Side-chain swaps in an antibody Fv modelled against a bacterial acylphosphatase

A methionine on one helix of the target, a bacterial acylphosphatase, met both chains of the starting antibody Fv. All structures and binding outcomes described here were computed, and none was measured.

Target sequence: MPTVHYIIAGTVQGVGFRRFVMLNAQRLGLRGFVANLEDGTVECVAQGDMDTISELEMLLRQGPHHSDVTSITCTDVDNSRTYTQFRII

Starting design: VH: QVQLLESGAELARPGASVKLSCKASGYNFGLYWMQWVRQRPGQGLEWIGAILPFFDLIRYSQKFKGKATLTADTSSSTASMQLSSLASEDSAVYYCARISFSKDYWGQGTSVTVSS VL: DIQMTQSPSSLSASLGGKVTITCKANQDIGKFLAWYQHKPGKGPRLLIYYSSRLASGISSRFSGSGSGRDYSFSISNLEPEDAATYYCLQLYSPVYTFGGGTKLEIK

Structure prediction before any mutation:
Amino acid sequence: MPTVHYIIAGTVQGVGFRRFVMLNAQRLGLRGFVANLEDGTVECVAQGDMDTISELEMLLRQGPHHSDVTSITCTDVDNSRTYTQFRII
Amino acid sequence: QVQLLESGAELARPGASVKLSCKASGYNFGLYWMQWVRQRPGQGLEWIGAILPFFDLIRYSQKFKGKATLTADTSSSTASMQLSSLASEDSAVYYCARISFSKDYWGQGTSVTVSS
Amino acid sequence: DIQMTQSPSSLSASLGGKVTITCKANQDIGKFLAWYQHKPGKGPRLLIYYSSRLASGISSRFSGSGSGRDYSFSISNLEPEDAATYYCLQLYSPVYTFGGGTKLEIK
């Protein structure tokens, strides 16, 4: 199952970004997680259909009120780990 | 069976305001961006702005800041656009649309005519 | 706002032929680029999304390619109903931008 790892930089913590990501990923039927990292970035792992993962990526750039995404680093993950839901951690 | 049904044609005088509406059905209205696009006679498509009701997010093209005001009413699943300080160059067909990456839904278009 | 430069602004082609239209962005847009067909009296129709993916129900005579700033759109085996105006749209930014359009006439 396709899995993509994102690191999102910018004004992305303390602005409701993780909730924005979680609700959109759940609506799209994606699995994985979103988390704040100590360096001020947000980590997002999305697992599911690649077309749907691409839709989530587009939404990551849009972000919620008061956010400002300055970069997204994307890596395909070749692993066998399976996620059963999408959650904030 | 997503449907977007726009309000009827508008005739306005210069300097007036009009409010166009777009009634959505067949999907969770608040969780998707609603877009507004216009086409003036003989001109190309212009993206005006978008609203995401659940998150209270609104985006405008720089050209339309101060011209267009977007609102939404989730209880009636209706998006609205107010156009202010109308001038002849605002005469156009205005579309609402849900532009959802791989699948789009478009209203039928609303004609606005500004004449003295 | 991201600027999209679409060319040509108009073109004429023969039935059964092939045409290519281009869009250039003033920055990298990461393949978040769609192509639309627009005919008078109808709403725009999505043909291609994510630079090269064919929308549901759209003929494989339509194709797209490109990455970074430079994108192309082609129609092969031209048919009379392909006469329309075609637009690119970038969806990379929260503020979307259409290209200027290409009016296609079929001779």

Residues are numbered sequentially along each chain, rather than by an antibody scheme. Binder residues are labelled heavy-chain or light-chain, and unlabelled residues belong to the target.

The methionine, M58, lay against heavy-chain F101 and light-chain F32 and L91. Heavy-chain CDR-H1 and CDR-H2 covered R19, F20, L23, R27 and the loop bearing P64 and H65, while D51 and Q62 made polar contacts. Each round altered the current lead, initially the starting design, and was compared with it.

Computationally, the binder carrying heavy-chain L57H + light-chain F32R + light-chain Y96R bound comparably to the current lead and was not adopted. In CDR-L1, light-chain R32 formed a salt bridge with E57, where phenylalanine had packed against E57 and M58, and it also touched C74. Light-chain R96 gave up a hydrogen bond to Q62 and lay against M58, while heavy-chain H57 moved from P64 and H65 to Q62. The pose shifted and other contacts were exchanged, so gains may have offset losses.

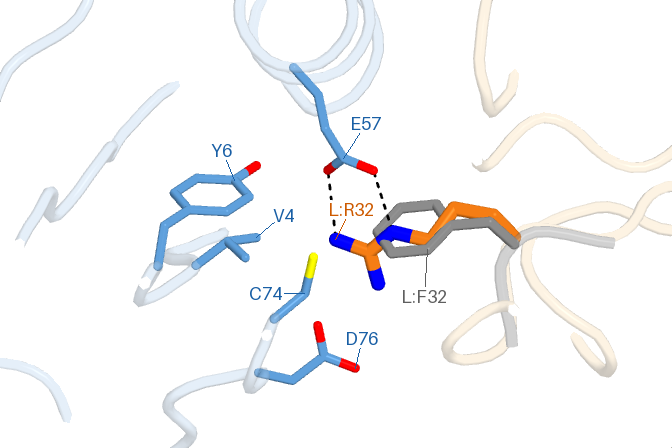
Light-chain F32R near V4, Y6, E57, C74 and D76, with the old binder overlaid on the new pose, the old side chain gray, the new one orange and target residues blue. Throughout, dashed lines are the polar contacts of just the one model drawn; the description keeps to bonds found in a majority of the models.

The predicted outcome of heavy-chain Y32W + heavy-chain F55W + light-chain L91F was a large loss of binding. The original residues had rested against R27, against F20 and L23, and against M58, respectively. The variant could not be placed reliably on the target. Every swap added bulk, making crowding a plausible cause, though none was tested alone.

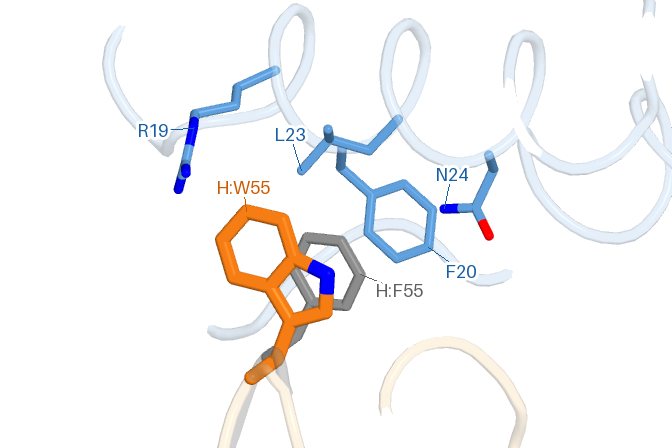
Heavy-chain F55W with R19, F20, L23 and N24.

The entry for heavy-chain S102I, in CDR-H3, was unfavorable for predicted binding. Serine had only grazed D51, whereas isoleucine packed against it. A hydrocarbon side chain may have shielded this carboxylate from water without offering a polar partner in return.

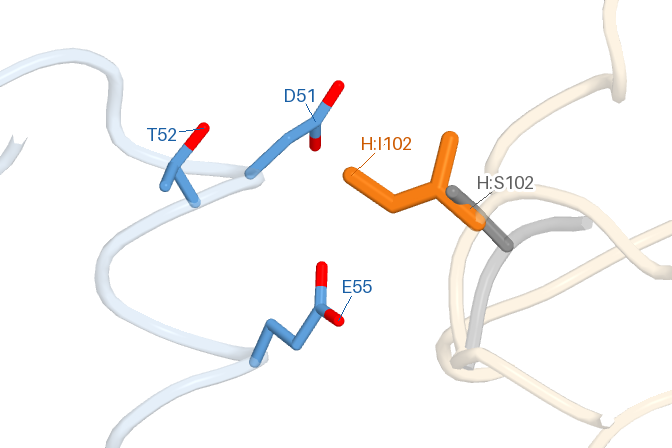
Heavy-chain S102I with D51, T52 and E55.

Heavy-chain F55L + light-chain L91E + light-chain Y92F pushed predicted binding sharply downward, leaving no dependable pose. The swaps removed an aromatic ring from F20 and L23, put a charge where leucine had met the nonpolar M58, and took the hydroxyl from the ring beside R61. Their individual costs could not be separated.

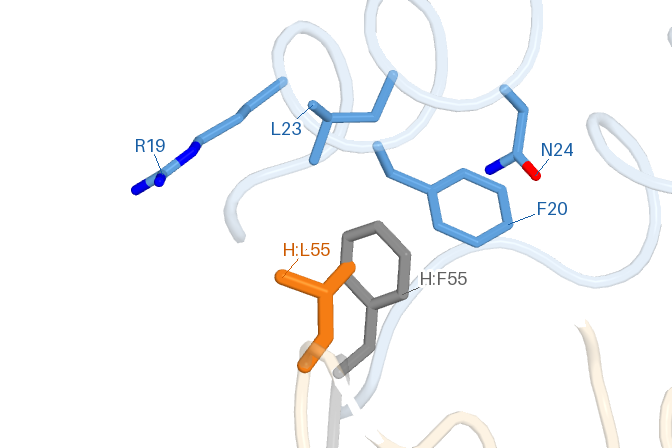
Heavy-chain F55L with R19, F20, L23 and N24.

The light-chain R53L variant was compared with the current lead, and its predicted binding was judged far worse. This CDR-L2 arginine had formed a salt bridge with D51, which leucine cannot do, and the modelled placement became uncertain. As the only swap, it suggested that charge pairing with D51 helped anchor the Fv.

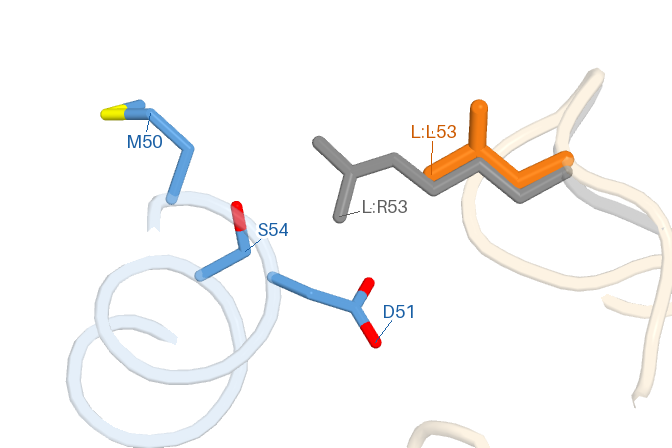
Light-chain R53L overlaid on the earlier pose, with M50, D51 and S54.

In the calculation, heavy-chain L52F + S100E + F101L bound favorably compared with the current lead and replaced it. In CDR-H2, heavy-chain F52 packed against F20, which leucine had scarcely reached, and heavy-chain L57 also gained contact with F20. In CDR-H3, heavy-chain L101 kept S54, E55 and M58 but no longer covered D51. Heavy-chain E100 brought a like charge near E55, which serine had only brushed, and heavy-chain L31 stopped packing on R27. Better burial of F20 may have outweighed these drawbacks, but no swap was isolated.

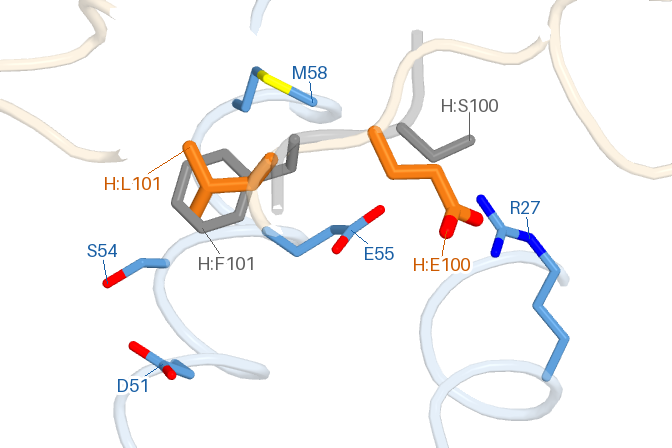
Heavy-chain F101L and S100E with R27, D51, S54, E55 and M58.

The computed outcome of heavy-chain Y32Q, in CDR-H1, was a loss of binding. Glutamine kept contact with R27 and even added a hydrogen bond to it. The broad face of tyrosine probably suited the arginine better than a flexible amide, whose hydrogen bond would compete with water.

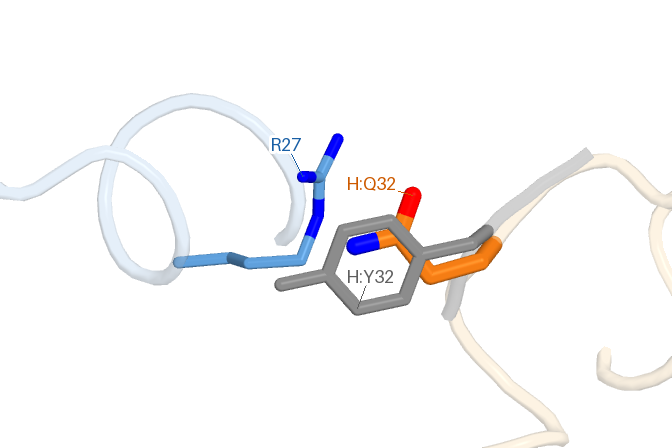
Heavy-chain Y32Q with R27.

The entry for heavy-chain F55V + light-chain Y49H + light-chain Y92W was strongly unfavorable for predicted binding, and no trustworthy pose emerged. The swaps shrank the side chain over F20 and L23, shortened a framework residue that had hydrogen-bonded to D51, and enlarged the ring beside R61. Any of these could have contributed.

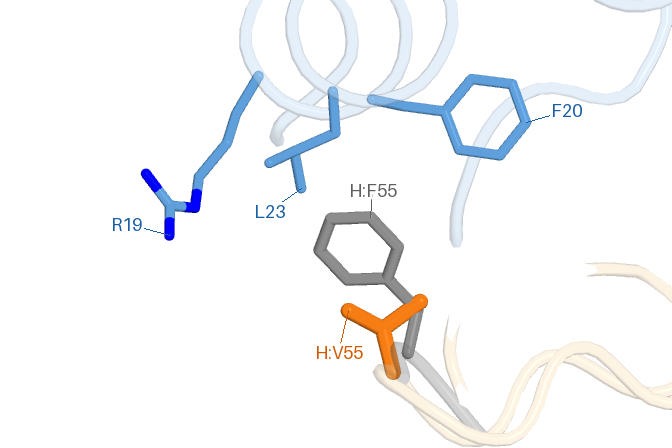
Heavy-chain F55V overlaid on the earlier pose, with R19, F20 and L23.

Heavy-chain L57I, in CDR-H2, left predicted binding essentially where it was and was set aside. Isoleucine retained the contacts with F20 and P64 but lost H65, a small change consistent with exchanging similar nonpolar side chains.

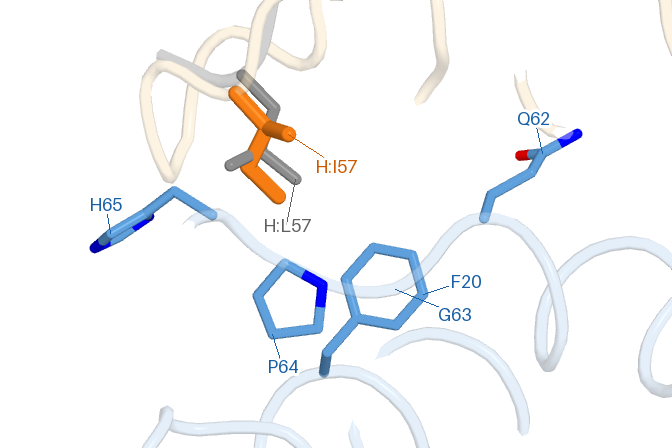
Heavy-chain L57I with F20, Q62, G63, P64 and H65.

When the heavy-chain L31I variant was set against the current lead, its predicted binding was judged better, and it was carried forward. Leucine had offered only a backbone hydrogen bond to R27. Isoleucine kept that bond and packed against both L23 and R27, suggesting that its branch near the backbone fitted this helix surface more closely. Heavy-chain F52 also reached L23, while light-chain P94 lost its packing on Q62.

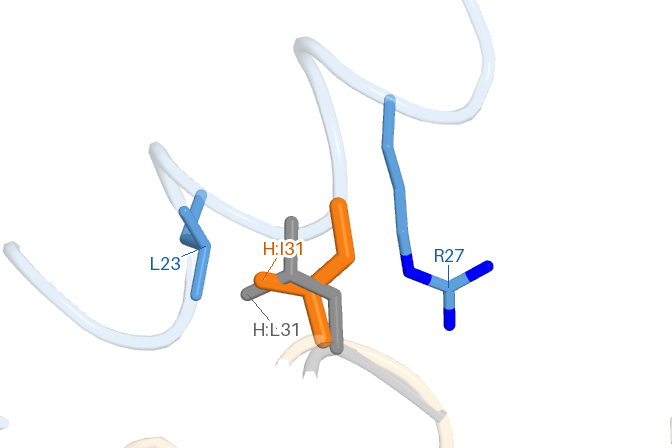
Heavy-chain L31I with L23 and R27.

Computationally, heavy-chain L57I, now made alongside heavy-chain I31, bound favorably and became the current lead. As before, it kept F20 and P64 and lost H65, so the contacts did not explain the different outcome. The effect may have depended on the background or reflected variation between predictions.

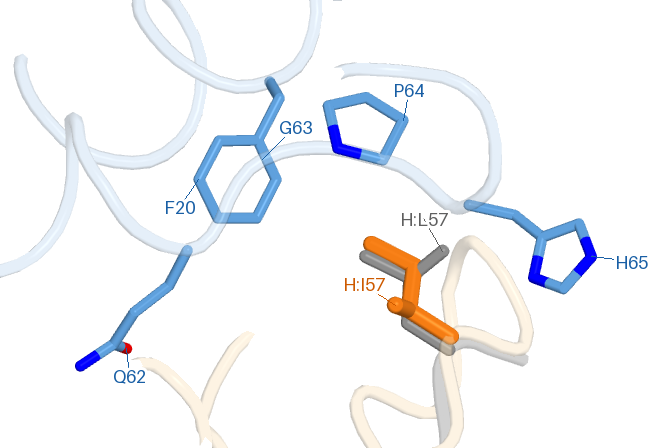
Heavy-chain L57I with F20, Q62, G63, P64 and H65.

The modelled outcome of heavy-chain L101K + light-chain S93Q + light-chain Y96Q was a severe loss of binding, with the pose unresolved. Heavy-chain L101 had lain against S54, E55 and M58, with a backbone hydrogen bond to E55. In CDR-L3, light-chain Y96 had hydrogen-bonded to and packed on Q62, which light-chain S93 hardly reached. Although acidic residues were nearby, lysine may have been a poor cover for M58; the lost aromatic ring was another possible cause.

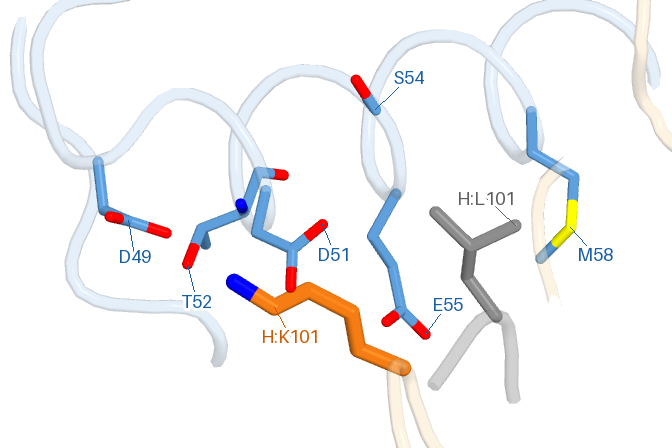
Heavy-chain L101K overlaid on the earlier pose, with D49, D51, T52, S54, E55 and M58.

The entry for heavy-chain W33F + heavy-chain I57T + light-chain Y96W was favorable for predicted binding, and all three swaps were kept. Heavy-chain F33 lost the tryptophan's hydrogen bond to Q62 but still packed on F20 and Q62, and it reached L59. Heavy-chain T57 left F20, lay against P64 and H65, and hydrogen-bonded to the H65 backbone, a suitable role for a small hydroxyl side chain beside a loop. Light-chain W96 exchanged its contacts with Q62 for packing on M58.

Elsewhere, heavy-chain R59 gained a hydrogen bond to the Q62 backbone, heavy-chain E100 packed on E55, and light-chain Y50 met S54. Added nonpolar packing and bonds to the loop backbone apparently made up for the lost bonds to Q62, although the credit could not be divided.

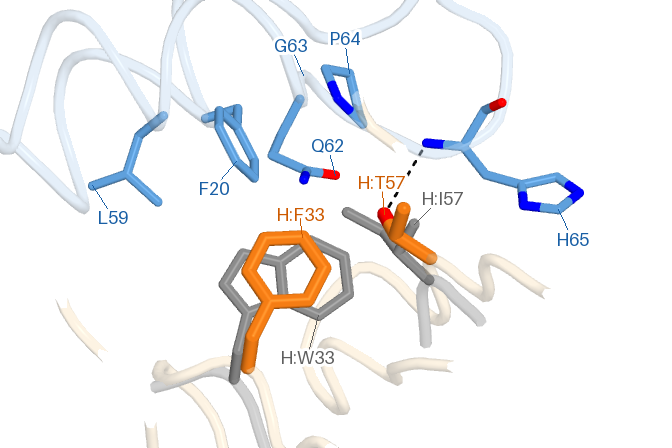
Heavy-chain I57T and W33F with F20, L59, Q62, G63, P64 and H65.

Light-chain L91S, in CDR-L3, moved predicted binding in neither direction and was not retained. Serine still touched M58. With heavy-chain L101 and light-chain F32 and W96 also around the methionine, a full leucine was perhaps unnecessary.

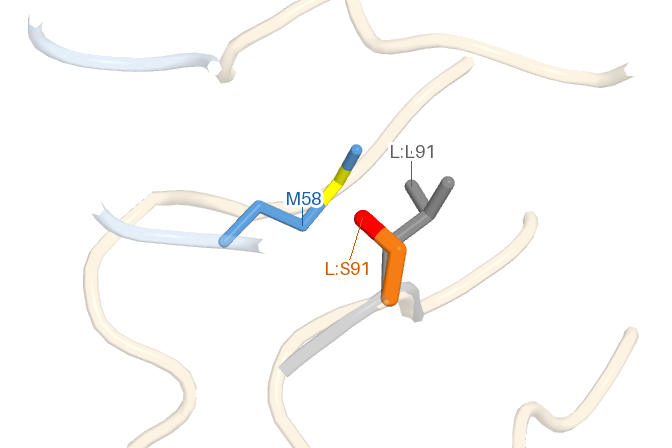
Light-chain L91S with M58.

The heavy-chain I31L + F55V + R59I variant was assessed against the current lead, and its predicted binding was judged worse. Heavy-chain L31 kept L23 and the backbone bond to R27 but lost its packing on R27. Heavy-chain V55 only skimmed L23, where phenylalanine had spanned R19, F20, L23 and P64. Heavy-chain I59 could not replace the arginine's hydrogen bonds to the Q62 and P64 backbone. A salt bridge between heavy-chain E100 and R27 also disappeared, as did packing on H65 and S54, so the cost was probably shared.

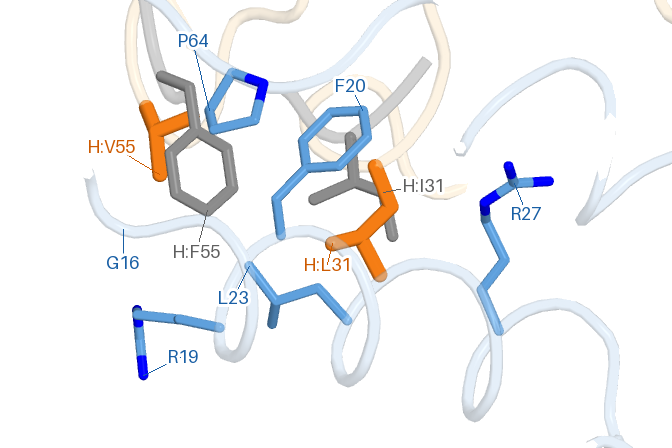
Heavy-chain I31L and F55V with G16, R19, F20, L23, R27 and P64.

In the calculation, the binder carrying heavy-chain F54Q, in CDR-H2, bound comparably to the current lead, which stayed in place. Phenylalanine had packed against L23 and glutamine made only marginal contact, suggesting that this ring contributed little.

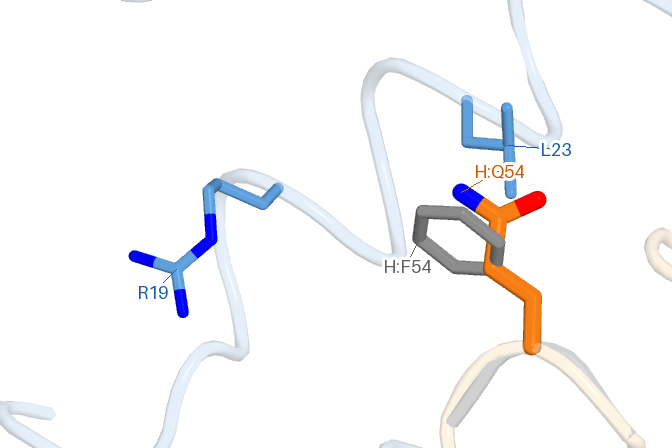
Heavy-chain F54Q with R19 and L23.

The best design overall combined heavy-chain L31I + W33F + L52F + L57T + S100E + F101L with light-chain Y96W. It was predicted to bind far better than the starting design, and its interface was modelled with confidence.

Final design: VH: QVQLLESGAELARPGASVKLSCKASGYNFGIYFMQWVRQRPGQGLEWIGAIFPFFDTIRYSQKFKGKATLTADTSSSTASMQLSSLASEDSAVYYCARIELSKDYWGQGTSVTVSS VL: DIQMTQSPSSLSASLGGKVTITCKANQDIGKFLAWYQHKPGKGPRLLIYYSSRLASGISSRFSGSGSGRDYSFSISNLEPEDAATYYCLQLYSPVWTFGGGTKLEIK

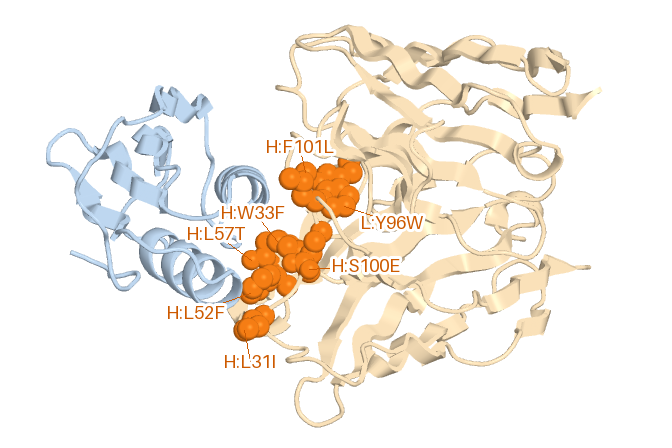
The whole final complex, with the target pale blue, the binder pale orange and side chains that differ from the start shown as orange spheres.

Taken together, the predictions favored nonpolar cover over two patches of the target. F20 and L23 were served by phenylalanines at heavy-chain positions 33, 52 and 55 and isoleucine at heavy-chain 31. M58 was enclosed by heavy-chain L101 and aromatic rings at light-chain 32 and 96. Around these patches, the favored partners were light-chain R53 and Y49 for D51, heavy-chain Y32 for R27, and the hydrogen-bond donors heavy-chain T57 and R59 for the backbone from Q62 to H65. Heavy-chain E100 paired with R27, though its own contribution was never isolated. Heavy-chain 54 and light-chain 91 each tolerated a smaller polar residue.

The predictions most clearly disfavored removing the positive partner of D51, placing an aliphatic side chain against that aspartate, and trading the ring beside R27 for an amide. They also argued for caution in replacing heavy-chain F55, or putting charge at heavy-chain 101 or light-chain 91, although those changes were tested only alongside other swaps.